Q: Which surface of the target does the binder cover?

A: The target is a Staphylococcus N-acetyltransferase, and the two helices of this 74-residue minibinder lie across several of its strands and nearby loops. All structures and outcomes here are computed predictions, not laboratory measurements.

Q: The target sequence is MAEIKHGHNKFYVGDSEENPDAEMTYVPTGKDKIIIDHTGVDESLRGQGIAKQLVEAGVNYARENDIKILATCPFAKQVLEETPEYHDVLLKG

The starting binder, our first template, is SSSIEDWFDEEIEEIFRDLKENEQELEEKIKKLKKSGKNKKEIEELEKFLKRTRKIIKEFKKRYDLKKKKKKSN

This is the structural model for those sequences.
């Protein structure tokens, strides 16, 4: 399974935060919110559920830090809305 | 979930203000770095992040303007 790392305003897979094999980026917004604006997975890693694992890492981070999530990224928005277990940290809109 | 629309409007307004503050801080940091004549890579990274921030602001402004029209017409 891929090891997901927490970088500067992102979660990512790979040896380089600057050139990761997969990433989910966010913009911190105020003290208690993040907005997920991009999710990307290298073609070689497609079909392994890595993008969903990145969203889950973001959800766990939000729970640990009392943070709410919005997403403009279509993939992350869809996963958050479709997964009832994540609704405790989701700002729907 | 039926009551979410009213307090969601207040959250959107707060998010919009917070994003505008982020935008201003990024603009100021980039301006300072450019005056130094160094830090080209850092400037490029901050400008990319500023573009991302502005894109999000535009999306929230659209939602904010729609919510303002809805309240006005009521």
């Amino acid at each position: 399974m891929a090891e997901i790392k927490h970088g500067h305003n992102k979660f990512y897979v790979g040896d380089s935060e600057e050139n990761p094999d997969a990433e989910m980026t966010y913009v911190p917004t105020g003290k208690d919110k993040i907005i997920i604006d991009h999710t990307g997975v290298d073609e070689s890693l497609r079909g392994q559920g890595i993008a969903k694992q990145l969203v889950e890492a973001g959800v766990n981070y939000a729970r640990e830090n009392d943070i709410k999530i919005l997403a403009t990224c279509p993939f992350a928005k869809q996963v958050l809305e479709e997964t009832p277990e994540y609704h405790d940290v989701l700002l729907k809109g | 979930s039926s009551s979410i629309e009213d307090w969601f409007d207040e959250e959107i307004e707060e998010i919009f203000r917070d994003l505008k503050e982020n935008e201003q801080e990024l603009e100021e940091k980039i301006k300072k770095l450019k005056k130094s004549g160094k830090n080209k890579k850092e400037i490029e990274e901050l400008e990319k992040f500023l573009k991302r921030t502005r894109k999000i602001i535009k999306e929230f402004k659209k939602r904010y303007d729609l919510k303002k029209k809805k309240k006005k017409s009521n």

What do N22->L in helix 1 and K41->L in helix 2 do?

A: N22 hydrogen-bonds to the backbone of target P28, while K41 has no lasting contact. The pair is expected to help and becomes the template. L22 grazes target V27 and P28, and L41 stays free. Leucine may suit that nonpolar patch, though neither mutation is tested alone.

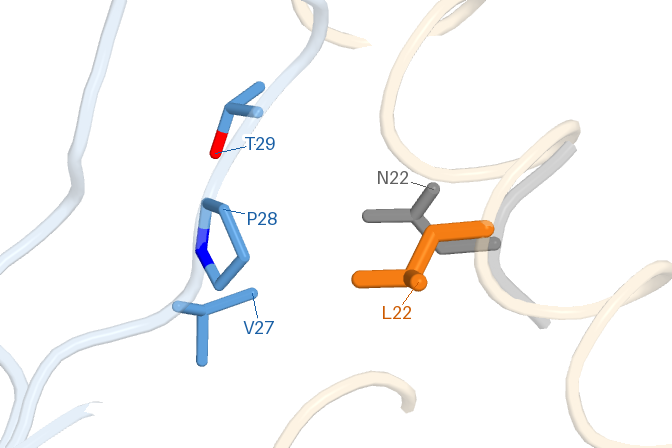
N22->L near target V27, P28 and T29, with the old side chain gray, the new one orange and target residues blue. Only one of the repeated predictions is pictured each time, with dashes for its possible hydrogen bonds; only those that persist from model to model count as bonds in the text.

Q: What about W7->Y with E14->Q?

A: W7 rests on target G93, and E14 forms a salt bridge with target K33 near the like-charged D32. The modelled interaction holds steady, so the template stays. Y7 loses contact and Q14 only brushes K33, suggesting neither original contact is essential.

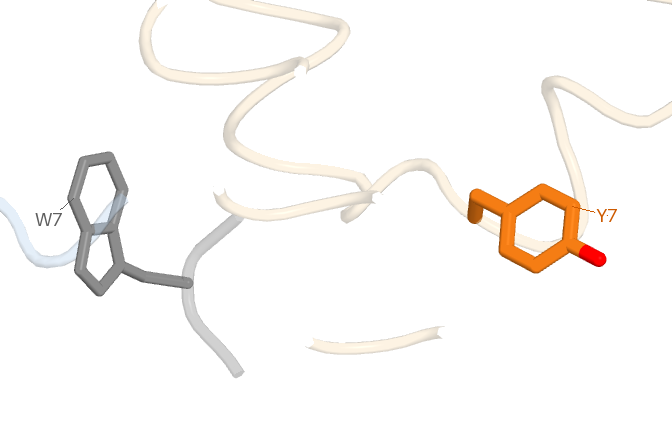
W7->Y, with the old binder overlaid on the new pose and no target residue close enough to draw.

Q: And I15->F with R52->P?

A: I15 sits against target K33, L70 and L91. R52, in helix 2, hydrogen-bonds to target T25 and the Y26 backbone and pairs with D37. This variant is expected to hurt badly, and no reliable placement emerges. Proline removes those polar bonds and may disrupt the helix, while phenylalanine may be too bulky.

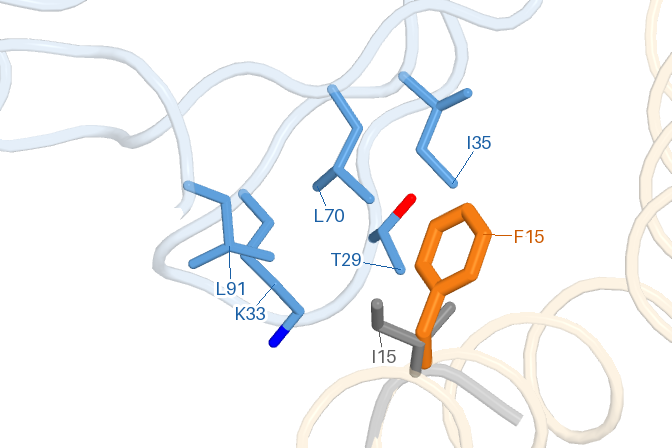
I15->F, laid onto the earlier pose, with target T29, K33, I35, L70 and L91.

Q: How do E11->Q and D18->N fare?

A: E11 skims target L91. D18 lies on target T29 and G30, bridging to K33 close to D32. Predicted affinity is about level, and the template stands. The binder takes a different pose, with Q11 hydrogen-bonding to target K77 and N18 against L70, perhaps trading equivalent contacts.

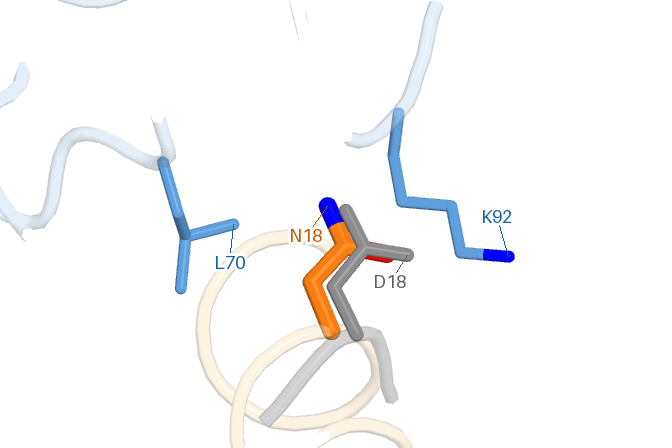
D18->N with target L70 and K92, the old binder overlaid on the new pose.

Q: What of W7->F with E11->L?

A: These residues touch target G93 and, lightly, L91. The modelled interaction hardly changes, so neither mutation is kept. F7 makes no stable contact and L11 only skims L91, so both positions seem peripheral.

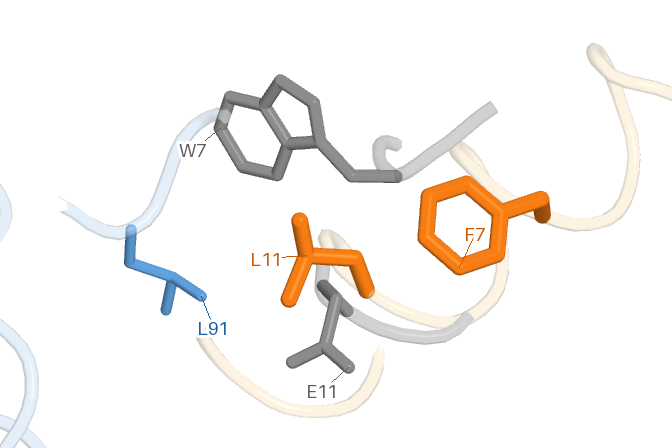
W7->F and E11->L near target L91, the old binder overlaid on the new pose.

Q: Suppose I15->H comes with E59->H?

A: I15 lies among target K33, L70 and L91, while E59 grazes target T72. The modelled interaction gets much weaker. H15 hydrogen-bonds to K33 and keeps L70 but loses L91, H59 settles against T72, and binder E14 loses its salt bridge. A polar ring may fit poorly where isoleucine was.

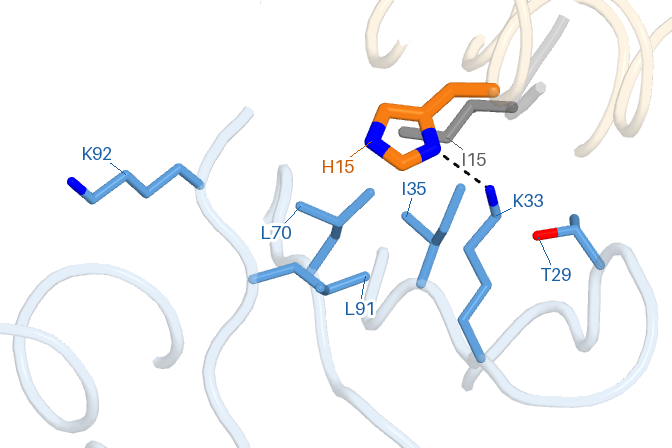
I15->H with target T29, K33, I35, L70, L91 and K92.

Q: What happens with L19->K and F60->W?

A: L19 contacts target T29 and I35, and F60 covers target I35 and L70. The pair is expected to reduce affinity sharply, leaving no dependable pose. Burying a charge or crowding a larger ring into this nonpolar patch could each be responsible.

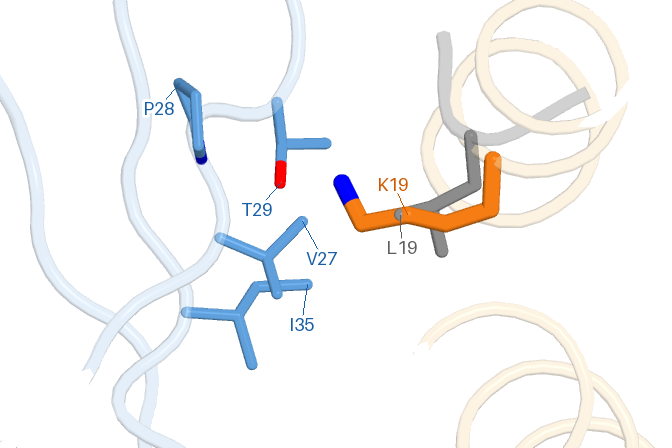
L19->K, laid onto the earlier pose, with target V27, P28, T29 and I35.

Q: And E14->K with L19->Q?

A: E14 pairs with target K33, and L19 leans on target T29 and I35. This is expected to hurt greatly. Q19 keeps those neighbours and hydrogen-bonds to the target's P28 backbone, but K14 faces the positive K33, and binder D18 loses its salt bridge. Repulsion and a polar group in a greasy site may both contribute.

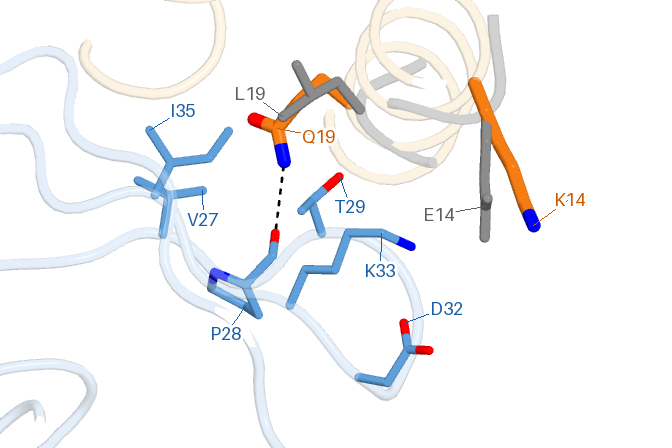
L19->Q and E14->K with target V27, P28, T29, D32, K33 and I35.

Q: How about L19->Y with E59->R?

A: L19 nestles by target T29 and I35, and E59 just reaches target T72. The modelled interaction becomes far weaker, and the binder cannot be placed with confidence. Position 19 may need a compact nonpolar side chain, although every replacement came with a second mutation.

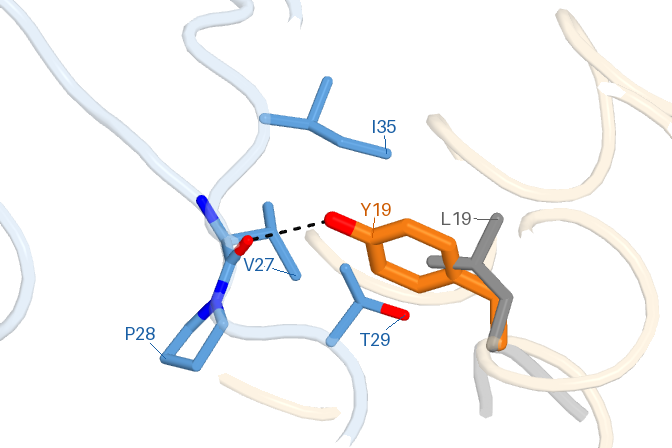
L19->Y with target V27, P28, T29 and I35.

Q: What do E45->Q and F60->H do?

A: E45, in helix 2, sits near the like-charged target E18, and F60 covers target I35 and L70. The variant is expected to reduce affinity. Q45 brushes E18, while H60 has no consistent contact, so lost hydrophobic packing is the likelier cause.

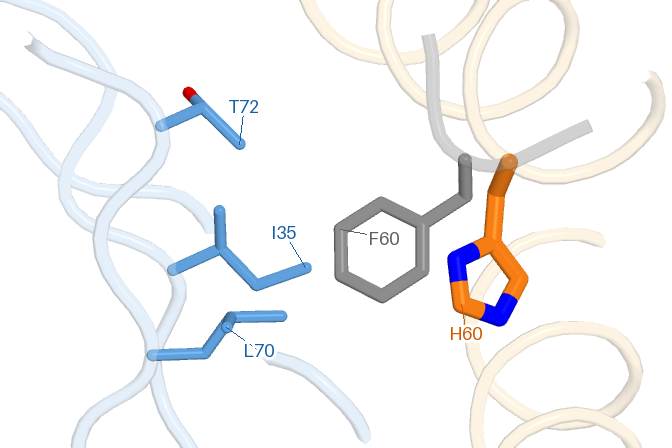
F60->H with target I35, L70 and T72.

Q: And D18->G with E59->D?

A: D18 meets target T29, G30 and K33, and E59 grazes target T72. Affinity is expected to stay much the same, as does the template. G18 retains only faint contact and D59 none, but the backbones of binder I15 and L19 now hydrogen-bond to target T29, which may compensate.

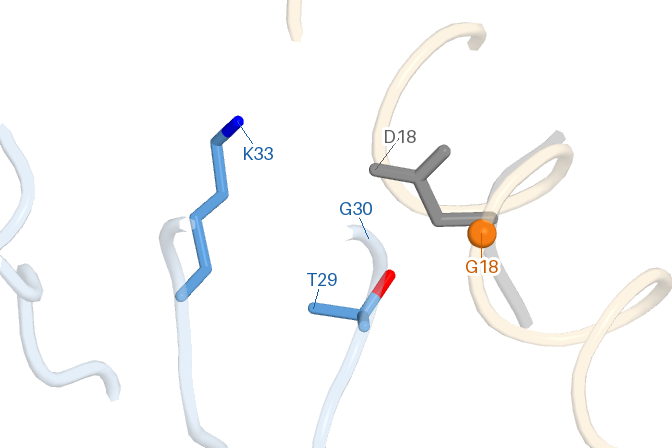
D18->G with target T29, G30 and K33.

Q: What about E45->D with R52->S?

A: E45 is near target E18, and R52 bonds to target T25, Y26 and D37. The modelled interaction weakens greatly. D45 makes no contact, S52 only skims target V27 and P28, and the pose shifts, costing contacts along helix 1. Serine is probably too short to replace arginine's polar network.

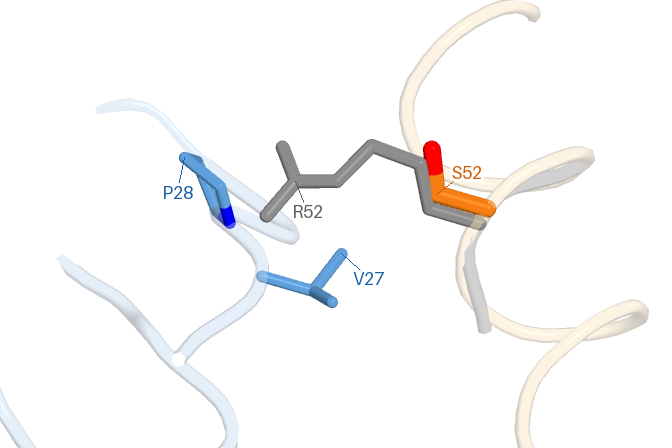
R52->S with target V27 and P28, the old binder overlaid on the new pose.

Q: How do L22->I and F49->L fare?

A: L22 lightly touches target V27 and P28, and F49, in helix 2, rests on both. The pair is expected to hurt substantially. I22 contacts target T29 instead, and L49 keeps only V27. Losing cover over P28 may matter, though these small changes hardly explain the size of the drop.

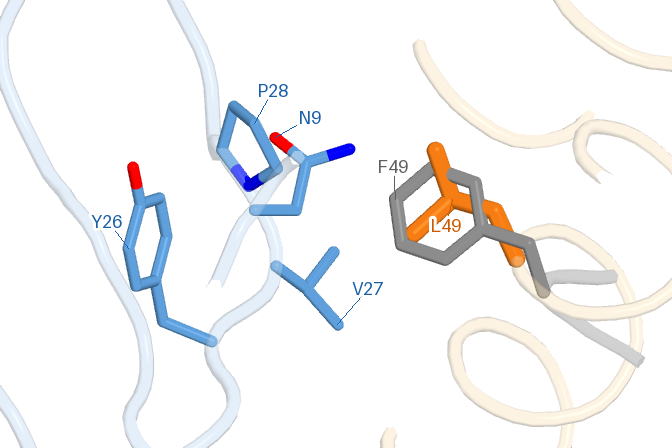
F49->L with target N9, Y26, V27 and P28.

Q: And E45->R with F49->L?

A: E45 faces the negative target E18, and F49 lies over target V27 and P28. This is expected to enhance affinity greatly, and it becomes the template. R45 forms salt bridges with target E17 and E18 and hydrogen-bonds to H8. L49 covers V27 and P28, and binder L22 and L41 now rest on target P28 and E18, respectively. Turning repulsion into attraction probably drives the gain. Since L49 is tolerated here, I22 looks the likelier culprit in the previous variant.

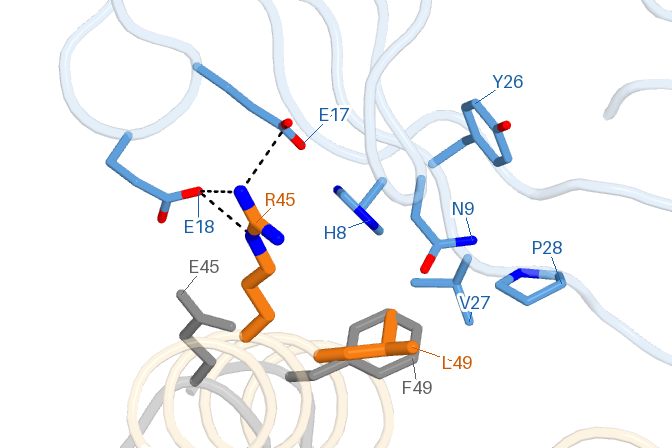
F49->L and E45->R with target H8, N9, E17, E18, Y26, V27 and P28.

Q: What of S2->N with L26->T?

A: Neither S2, in a loop, nor L26, in helix 1, holds on to the target. The modelled interaction is essentially unchanged, and the template remains. N2 brushes target E81 and T26 stays free, so both probably lie outside the main interface.

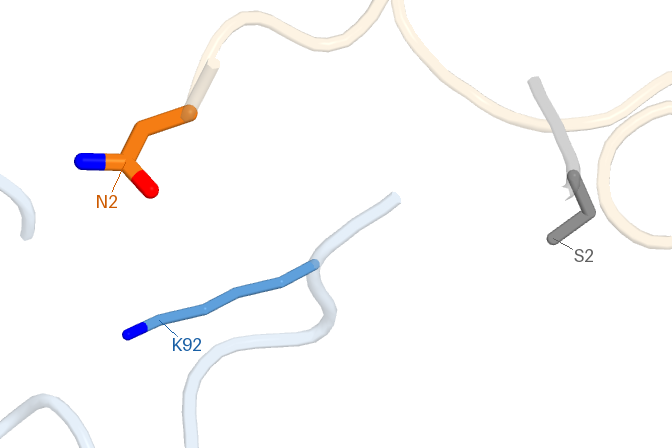
S2->N with target K92, the old binder overlaid on the new pose.

Q: And E11->M with D18->E?

A: E11 skims target L91, K92 and G93, while D18 meets target T29, G30 and K33. The pair is expected neither to help nor to hurt, and is not kept. M11 lies against L91 and E18 reproduces the aspartate's contacts, consistent with both positions being tolerant.

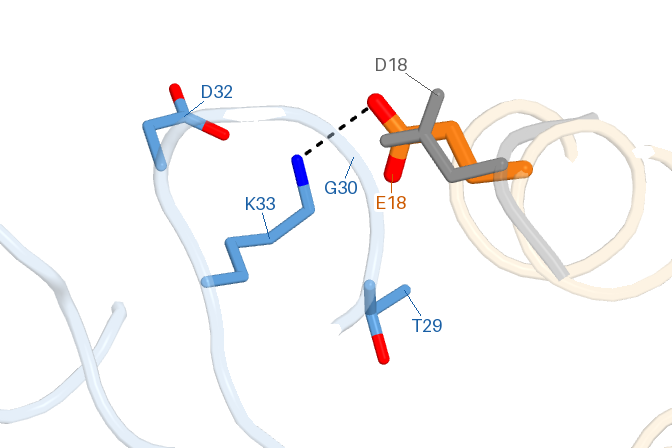
D18->E with target T29, G30, D32 and K33.

Q: Which design comes out best overall?

A: The one carrying N22->L, K41->L, E45->R and F49->L. Its interface is confidently predicted, and its modelled interaction is far stronger than the starting binder's.

Its sequence is SSSIEDWFDEEIEEIFRDLKELEQELEEKIKKLKKSGKNKLEIERLEKLLKRTRKIIKEFKKRYDLKKKKKKSN

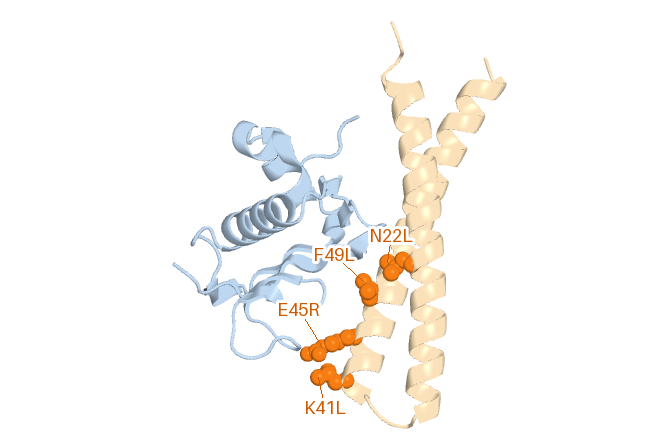
The final complex, with the target pale blue, the binder pale orange and side chains that differ from the start as orange spheres.

Q: What does this target want from a binder?

A: The predictions favor a nonpolar core over the target's strands: binder I15, L19, I56 and F60 around target I35 and L70, with leucines at binder positions 22 and 49 over target V27 and P28. Beside that core they favor two binder arginines, R52 reaching target T25, Y26 and D37, and R45 reaching target H8, E17 and E18. Binder positions 7, 11 and 18 appear forgiving.

With the caution that mutations came in pairs, the predictions argue against polar or bulkier side chains at binder positions 15, 19 and 60, isoleucine at 22, and serine or proline at 52. They also disfavor like charges facing target K33 or E18.